Scientist: The nanobody here covers a mostly helical face of its target, ribonuclease VapC, where a greasy patch lies beside a cluster of acidic residues, with arginines close by. The structures are modelled, and every verdict on binding rests on computed interface scores, not experimental data. Numbering simply runs along each chain.

Target sequence: MLVLDANVVLPACASDDGFARFSGEPLAAPPLMWSEVMAALHLGLTRRIIDREGAELSLQRLEGCPISTRSPRSLRREAWRIADVLGMGRTYDAEYLALASLLGCRLVTLDGRLRRGADSLGFVIGPEELGR
Starting nanobody: EVQLVESGGGLVQPGGSLRLSCAASGSTFNKQLMAWYRQAPGKGRELVAGIISPDRLNYADSVKGRFTISRDNAKNTLYLQMNSLRPEDTAVYYCAFLAFEYSKGGVVEYWGQGTLVTVSS

Predicted complex (target, then binder):
């Protein structure tokens, strides 16, 4: 089981086999992940960073991706607790951390600041650390 | 605060080459969508090239086959290799990053100050 950050899901949706690196693992994310990826794709299209065909393809890959949305009842309280412990001013990153904590699995992220700030939790990794 | 600094612009003859760089400074952030734009005098700003992943690149039709966008994620640096330059490529070139900034409630745009490219005999 792996929890994926939106910054991992977005480039995976933009690649033909971008989720293959996660094969053999059940994938999960909080509901927030979907909203963040959708917002980034649509803004990228508006700014012409992605053409319409590429944006539609990425959206289709997102809709068909092997990620299970998970929102356990304790998610919000755990996110609040983690944000307090780590001194985080906002709880958005803490929702990803909280889900991974509650599921007893690792969080995969490209955010170096998050990885360093949450290093004491012991379950935050980058994609380059998969298979360890 | 993140700042973007472009470099590599200058004066070049038609048919020449330049490599633009855009270095991010100030903080670590997620660089998921990156682009080069340009603005010629009296014109609107237009996309030159965009990158979302190594497999998903977008080029303006006017630069396809001549320009190559790339990035070095370890150095937080975006590149634009410009070959077979033409006078109509003369413009101020800007880099832009769209990043997830959860502390700011979503996707945030960062822009550089621009670097001038002049293609002239």
């Amino acid at each position: 089981m792996l929890v994926l950050d939106a910054n991992v899901v977005l480039p995976a949706c933009a690649s033909d086999d971008g989720f293959a690196r996660f094969s053999g693992e059940p994938l999960a994310a909080p509901p927030l992940m979907w909203s963040e990826v959708m917002a980034a794709l649509h803004l990228g299209l508006t700014r012409r960073i992605i053409d319409r065909e590429g944006a539609e393809l990425s959206l289709q890959r997102l809709e068909g991706c092997p990620i299970s949305t998970r929102s356990p009842r304790s998610l919000r309280r755990e996110a609040w607790r983690i944000a307090d412990v780590l001194g985080m001013g906002r709880t958005y990153d803490a929702e990803y951390l909280a889900l991974a904590s509650l599921l007893g699995c690792r969080l995969v992220t490209l955010d170096g600041r998050l990885r360093r700030g949450a290093d004491s939790l012991g379950f935050v990794i980058g994609p380059e650390e998969l298979g360890r | 605060e993140v700042q973007l600094v472009e470099s590599g612009g200058g004066l070049v003859q038609p048919g020449g080459s330049l490599r633009l760089s855009c270095a991010a400074s100030g903080s670590t952030f997620n660089k998921q969508l990156m682009a080069w734009y340009r603005q010629a005098p009296g014109k609107g700003r237009e996309l030159v090239a965009g990158i979302i992943s190594p497999d998903r690149l977008n080029y303006a039709d006017s630069v396809k086959g001549r320009f190559t966008i790339s990035r070095d994620n370890a150095k937080n640096t975006l590149y634009l290799q410009m070959n077979s330059l033409r006078p109509e490529d003369t413009a101020v070139y800007y880099c832009a990053f769209l990043a997830f900034e959860y502390s700011k409630g979503g996707v945030v745009e960062y822009w550089g100050q621009g670097t001038l490219v002049t293609v002239s005999s």

Which residues meet there?

Colleague: The target's greasy patch includes Leu10, Ala40, Leu43 and Ile49; its acidic cluster is Asp5, Glu36 and Asp93. Its Arg47 and Arg90 add positive charge. In the starting model, all three of the binder's CDRs reach this face, along with framework residues Tyr37 and Leu47.

Scientist: Take Ser27Tyr with Phe100Trp. Ser27, in CDR1, only skims the target's Arg113, while Phe100, in CDR3, packs against Ala6, Asn7, Leu10, Glu36 and Ala40. Does this pair make a weaker binder?

Colleague: Not weaker, just equivalent, by prediction, so the start remains the running best. Tyr27 finds no steady contact. Trp100 gains a hydrogen bond to Glu36 and still packs on it and Ala40, but leaves Ala6, Asn7 and Leu10. The new bond may roughly offset the lost packing.

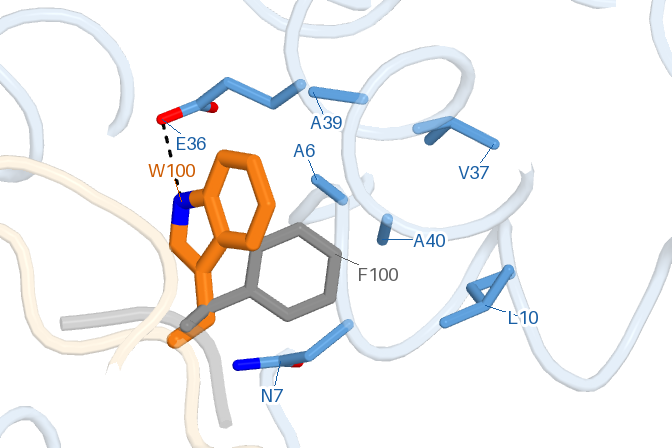
Phe100Trp in close-up, with the old side chain gray, the new one orange and target residues including Ala6, Leu10, Glu36 and Ala40 blue. In every panel, a dashed line is a polar contact in that particular model; the text goes by what most predictions agree on, which may be fewer bonds.

Scientist: In CDR2, the binder's Asn58 hydrogen-bonds through its side chain to the backbone of the target's Arg48 and packs on Asp51. Does Asn58Pro give better affinity than the running best has?

Colleague: No, far poorer predicted affinity, and the swap is dropped. The model no longer places the binder reliably, so there are no new contacts to read. One likely factor is that proline's side chain cannot make asparagine's hydrogen bond.

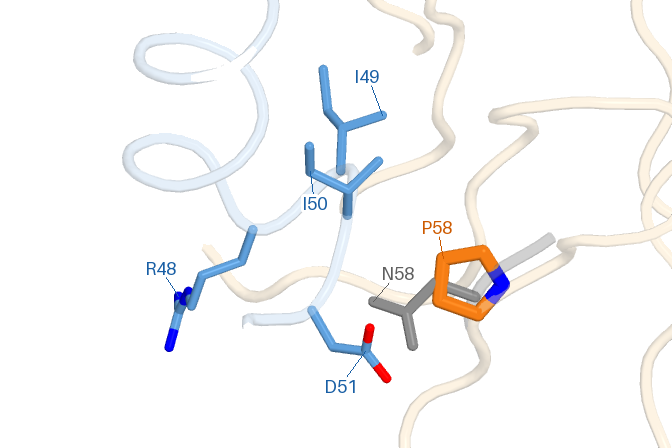
Asn58Pro in close-up, with the target's Arg48, Ile49, Ile50 and Asp51.

Scientist: Next, Leu33Phe and Met34Leu together in CDR1. Leu33 packs on the target's Leu10, Ala40, Ile49 and Ile50; Met34 just grazes Ile49. Does this variant hold on more tightly?

Colleague: Seemingly not; its predicted grip loosens, and the running best stays. Phe33 keeps Leu10 and Ile49 and adds Gly44, but loses Ala40 and Ile50. Leu34 still only grazes Ile49. The larger ring may suit this spot less well, though the two swaps can't be separated.

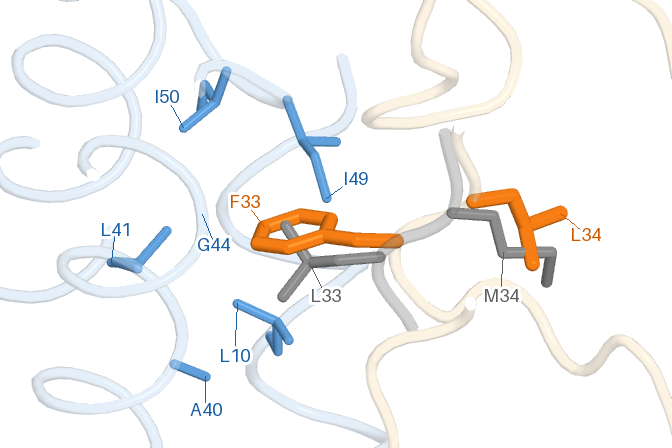
Leu33Phe and Met34Leu in close-up, with target residues including Leu10, Ala40, Gly44, Ile49 and Ile50.

Scientist: In CDR3, Leu98 packs on the target's Leu43 and Ile49. Does Leu98Ile make this a weaker binder?

Colleague: No, a stronger one, as modelled, so Ile98 is carried forward. It touches the same two residues. Elsewhere, the binder's Gln32 gains a hydrogen bond to the backbone of Asn7, and Glu109 picks up Leu43 as Val107 lets go of it. Isoleucine is as greasy as leucine but branched differently, so shape may matter here; the direct contacts alone don't settle it.

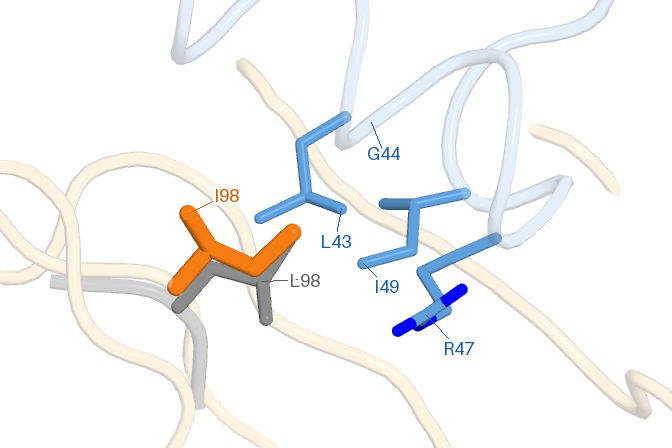
Leu98Ile in close-up, with the target's Leu43, Gly44, Arg47 and Ile49.

Scientist: Ser103, also in CDR3, uses its backbone to hydrogen-bond the target's Arg90. Does Ser103Val favour or disfavour binding?

Colleague: It disfavours binding, according to the prediction, and is not kept. Val103 only brushes Arg90, without the hydrogen bond, and Gln32 loses its contacts with Asn7 and Leu10. Losing polar contacts at both places probably contributes.

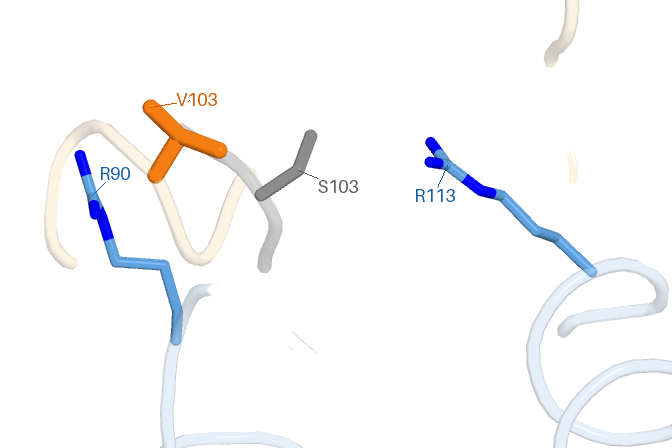
Ser103Val in close-up, with the target's Arg90 and Arg113.

Scientist: Ala35, in CDR1, packs on the target's Ile49. Might Ala35Ile weaken the binder?

Colleague: Yes, by a wide margin in the prediction, so Ala35 stays. The binder can't be placed with any confidence, which leaves no contacts to compare. Isoleucine is much bulkier than alanine, and there may be no room for it.

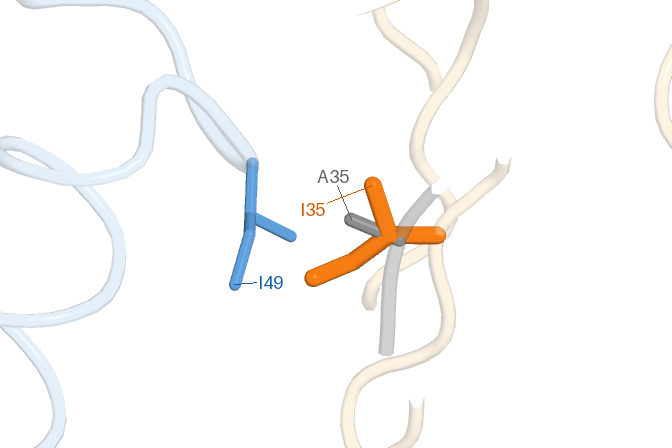
Ala35Ile in close-up, with the target's Ile49.

Scientist: Now a CDR3 pair, Tyr102Arg with Glu109Arg. Tyr102 hydrogen-bonds Asp5 and packs on Asp5, Glu36, Tyr92 and Asp93. Glu109 forms a salt bridge with Arg47 and packs on it and Leu43. Is affinity better than the running best's?

Colleague: No, about equal, by prediction, and neither swap is carried on. Arg102 forms salt bridges with Asp5, Glu36 and Asp93, but Arg109 sits near the target's Arg47 with the same charge. Gln32 also trades Asn7 and Leu10 for Pro11. Attraction at one end may be offset by repulsion at the other, though the pair alone can't prove it.

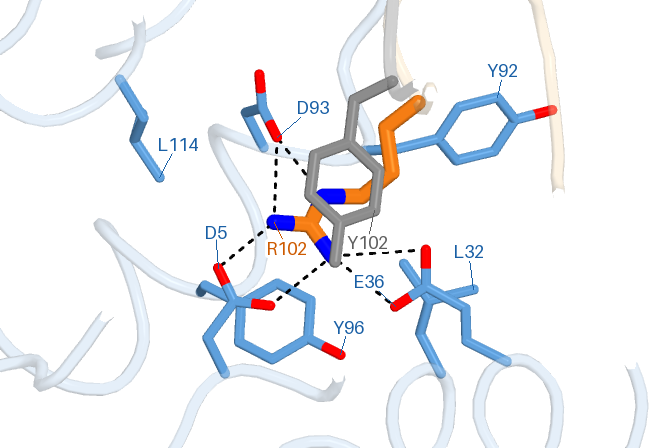
Tyr102Arg in close-up, with target residues including Asp5, Glu36, Tyr92, Asp93 and Tyr96.

Scientist: Gly105 in CDR3 sits near the target's Arg90 and Tyr92 without a firm contact. Does the Gly105Val variant grip more tightly?

Colleague: Seemingly not; the predicted grip loosens, and glycine stays. Val105 packs on Tyr92, Lys31 reaches Leu110, and Tyr102 reaches Arg113 and Leu114. Against that, Gln32 again loses Asn7 and Leu10. The contacts show a trade but don't explain why it is a losing one.

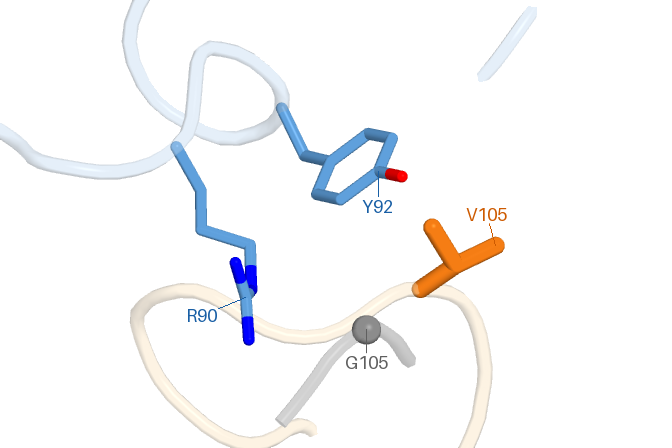
Gly105Val in close-up, with the target's Arg90 and Tyr92.

Scientist: What about Tyr102Arg alone, with Glu109 left in place? Tyr102 still has its hydrogen bond to Asp5 and its packing around the acidic cluster. Is this a weaker binder?

Colleague: No, a stronger one, in the model's estimate, and Arg102 joins the running best. It forms salt bridges with Asp5, Glu36 and Asp93 and packs along Tyr92 and Tyr96, although Leu33 loses Ile50 and Asn58 loses its packing on Asp51. A positive charge among three acids is the likely benefit. Set beside the earlier pair, this suggests that Glu109Arg cancelled the gain.

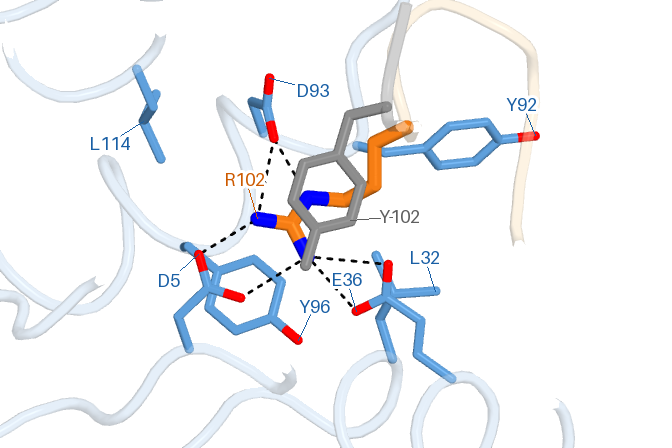
Tyr102Arg on its own in close-up, with target residues including Asp5, Glu36, Tyr92, Asp93 and Tyr96.

Scientist: In CDR2, Asp55 hydrogen-bonds the target's Ser15 but lies near Asp17, a like charge. Does Asp55Ile favour or disfavour binding?

Colleague: It does neither, as far as the prediction shows, so Asp55 stays. Ile55 packs on Ala14, but nearby Ser53 loses its own hydrogen bond and packing there. Removing the like charge and adding a greasy contact may just about pay for the lost polar ones.

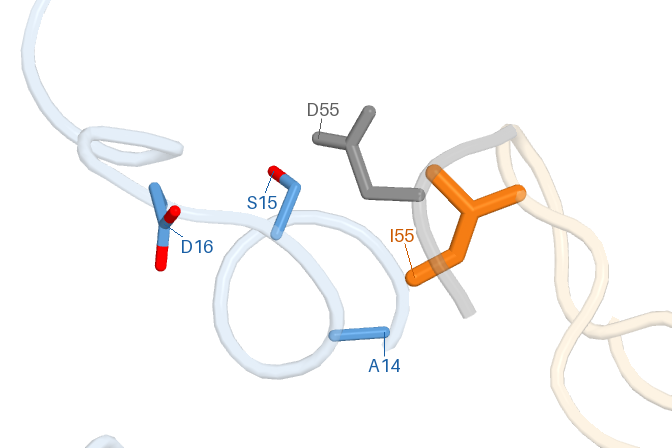
Asp55Ile in close-up, with the target's Ala14, Ser15 and Asp16.

Scientist: Back to Glu109, with its salt bridge to Arg47 and packing on Arg47 and Leu43. Does Glu109Gln weaken the binder?

Colleague: Not weaker, just equivalent, by prediction; the running best is unchanged. Gln109 gives up the salt bridge and Leu43 but hydrogen-bonds Arg47 and still packs on it. A neutral polar partner seems to be nearly enough here.

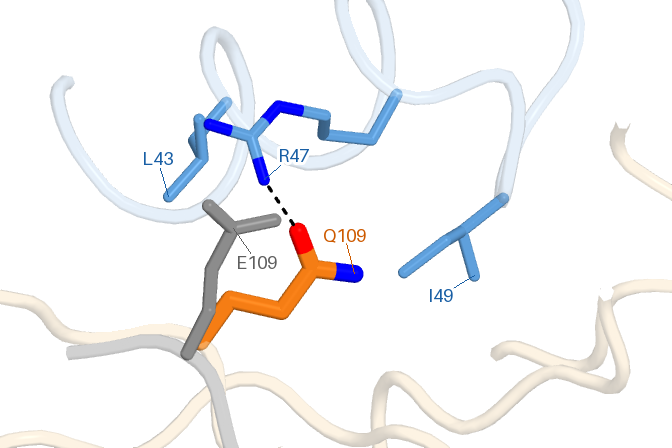
Glu109Gln in close-up, with the target's Leu43, Arg47 and Ile49.

Scientist: Next, Ser53Val with Arg102Leu. Ser53's side chain hydrogen-bonds the backbone of Ala14 and packs on that residue; Arg102 has its three salt bridges. Any better affinity?

Colleague: No, poorer predicted affinity, and both swaps are dropped. Val53 packs on Pro11 instead, and Leu102 touches only Asp93. Neither greasy side chain can replace the polar contacts it displaces, which probably hurts, but the shares can't be divided.

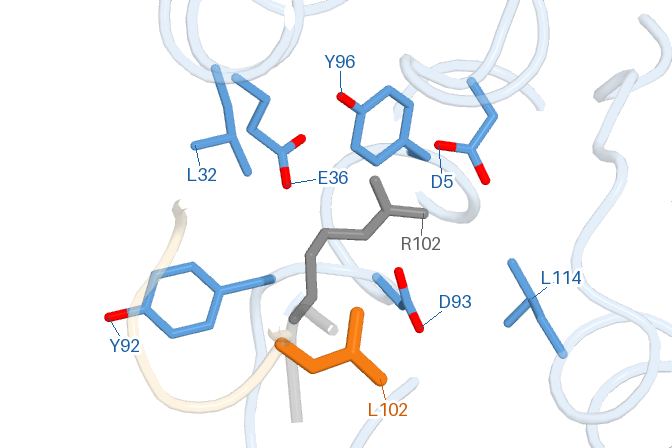
Arg102Leu in close-up, with target residues including Asp5, Glu36, Tyr92, Asp93 and Tyr96.

Scientist: Phe29Arg in CDR1 comes with Phe100Ile in CDR3. Phe29 has no steady contact; Phe100 packs on Ala6, Asn7, Leu10, Glu36, Val37 and Ala40. Is the hold tighter?

Colleague: Seemingly yes, in the prediction, and both swaps are carried forward. Arg29 merely skims Leu110. Ile100 keeps Ala6, Glu36 and Ala40 but gives up the other three. Elsewhere, Asn30 gains Leu110, Gln32 gains Pro11 and Asn58 regains Asp51. Those gains may help, but the pair doesn't show which swap matters.

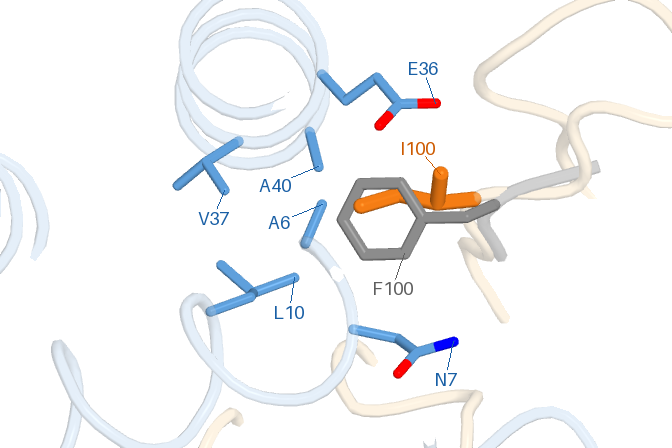
Phe100Ile in close-up, with the target's Ala6, Asn7, Leu10, Glu36, Val37 and Ala40.

Scientist: Ile52, in CDR2, packs on the target's Ala14 and Ile50. Does Ile52Leu make a weaker binder?

Colleague: No, predicted binding is unchanged, and Ile52 stays. Leu52 keeps Ala14 and exchanges Ile50 for Leu10, while Arg56 comes near the target's Arg61, a like charge. One greasy contact replaces another, which fits the even result.

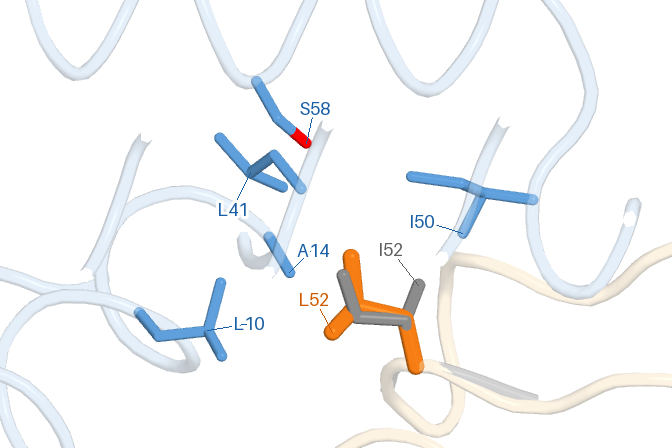
Ile52Leu in close-up, with target residues including Leu10, Ala14 and Ile50.

Scientist: Then Ile100Phe, with Arg29 kept. Ile100 packs on Ala6, Glu36 and Ala40. Does bringing the ring back favour or disfavour binding?

Colleague: It disfavours binding, by prediction, so Ile100 stays. Phe100 recovers Asn7, Leu10 and Val37, while Asn30 loses Leu110. More contacts, yet a weaker predicted hold: the compact side chain may simply fit better beside the alanines. This isolates Ile100 as helpful when Arg29 is present; Arg29's own share remains open.

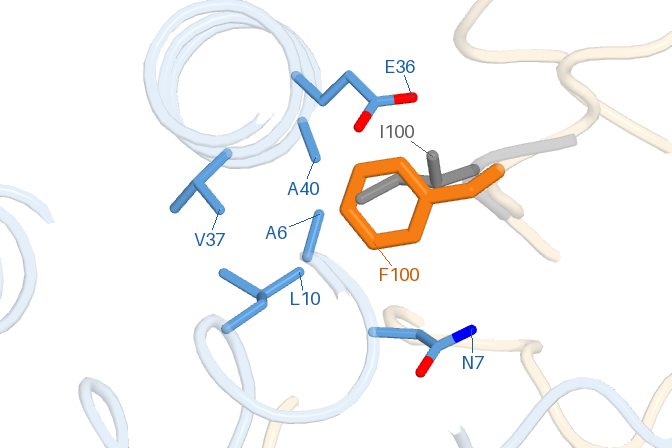
Ile100Phe in close-up, with the target's Ala6, Asn7, Leu10, Glu36, Val37 and Ala40.

Scientist: So which design ends up on top?

Colleague: The one carrying Phe29Arg, Leu98Ile, Phe100Ile and Tyr102Arg, predicted to bind far better than the start.

Final nanobody: EVQLVESGGGLVQPGGSLRLSCAASGSTRNKQLMAWYRQAPGKGRELVAGIISPDRLNYADSVKGRFTISRDNAKNTLYLQMNSLRPEDTAVYYCAFIAIERSKGGVVEYWGQGTLVTVSS

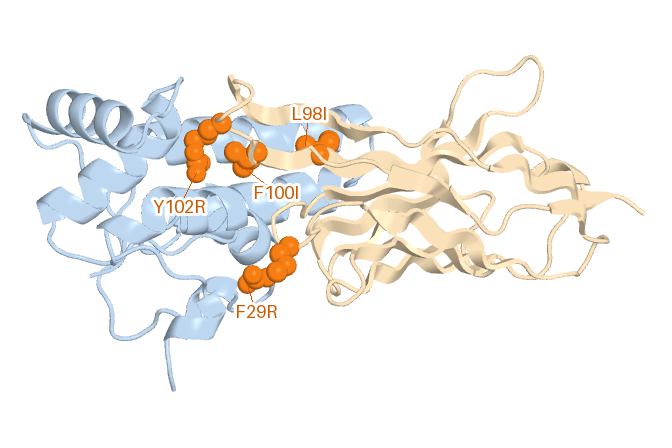
The whole final complex, target pale blue and binder pale orange, with the side chains that differ from the start as orange spheres.

Scientist: What does this target want from a binder, then?

Colleague: The predictions favor a positive charge at binder position 102, facing Asp5, Glu36 and Asp93; arginine beats tyrosine there. At 98 and 100 they favor isoleucine, compact and greasy, against Leu43 and Ile49 and beside Ala6 and Ala40. Position 52 accepts either isoleucine or leucine.

Small or polar residues carry much of the rest. Asn58 is worth keeping for the backbone of Arg48, Ala35 for its small size, and Ser103 and Gly105 because valine costs binding at each. Position 109 does equally well with glutamate or glutamine facing Arg47, while arginine there looks unhelpful. Asp55 can become isoleucine without gain or loss.

Some advice stays tentative, because the swaps came in pairs: keep Ser53, and keep Leu33 and Met34. Above all, avoid proline at 58 and bulk at 35, the two changes with the heaviest predicted cost. And don't simply count contacts: at position 100, the side chain that touches less is the one the predictions prefer.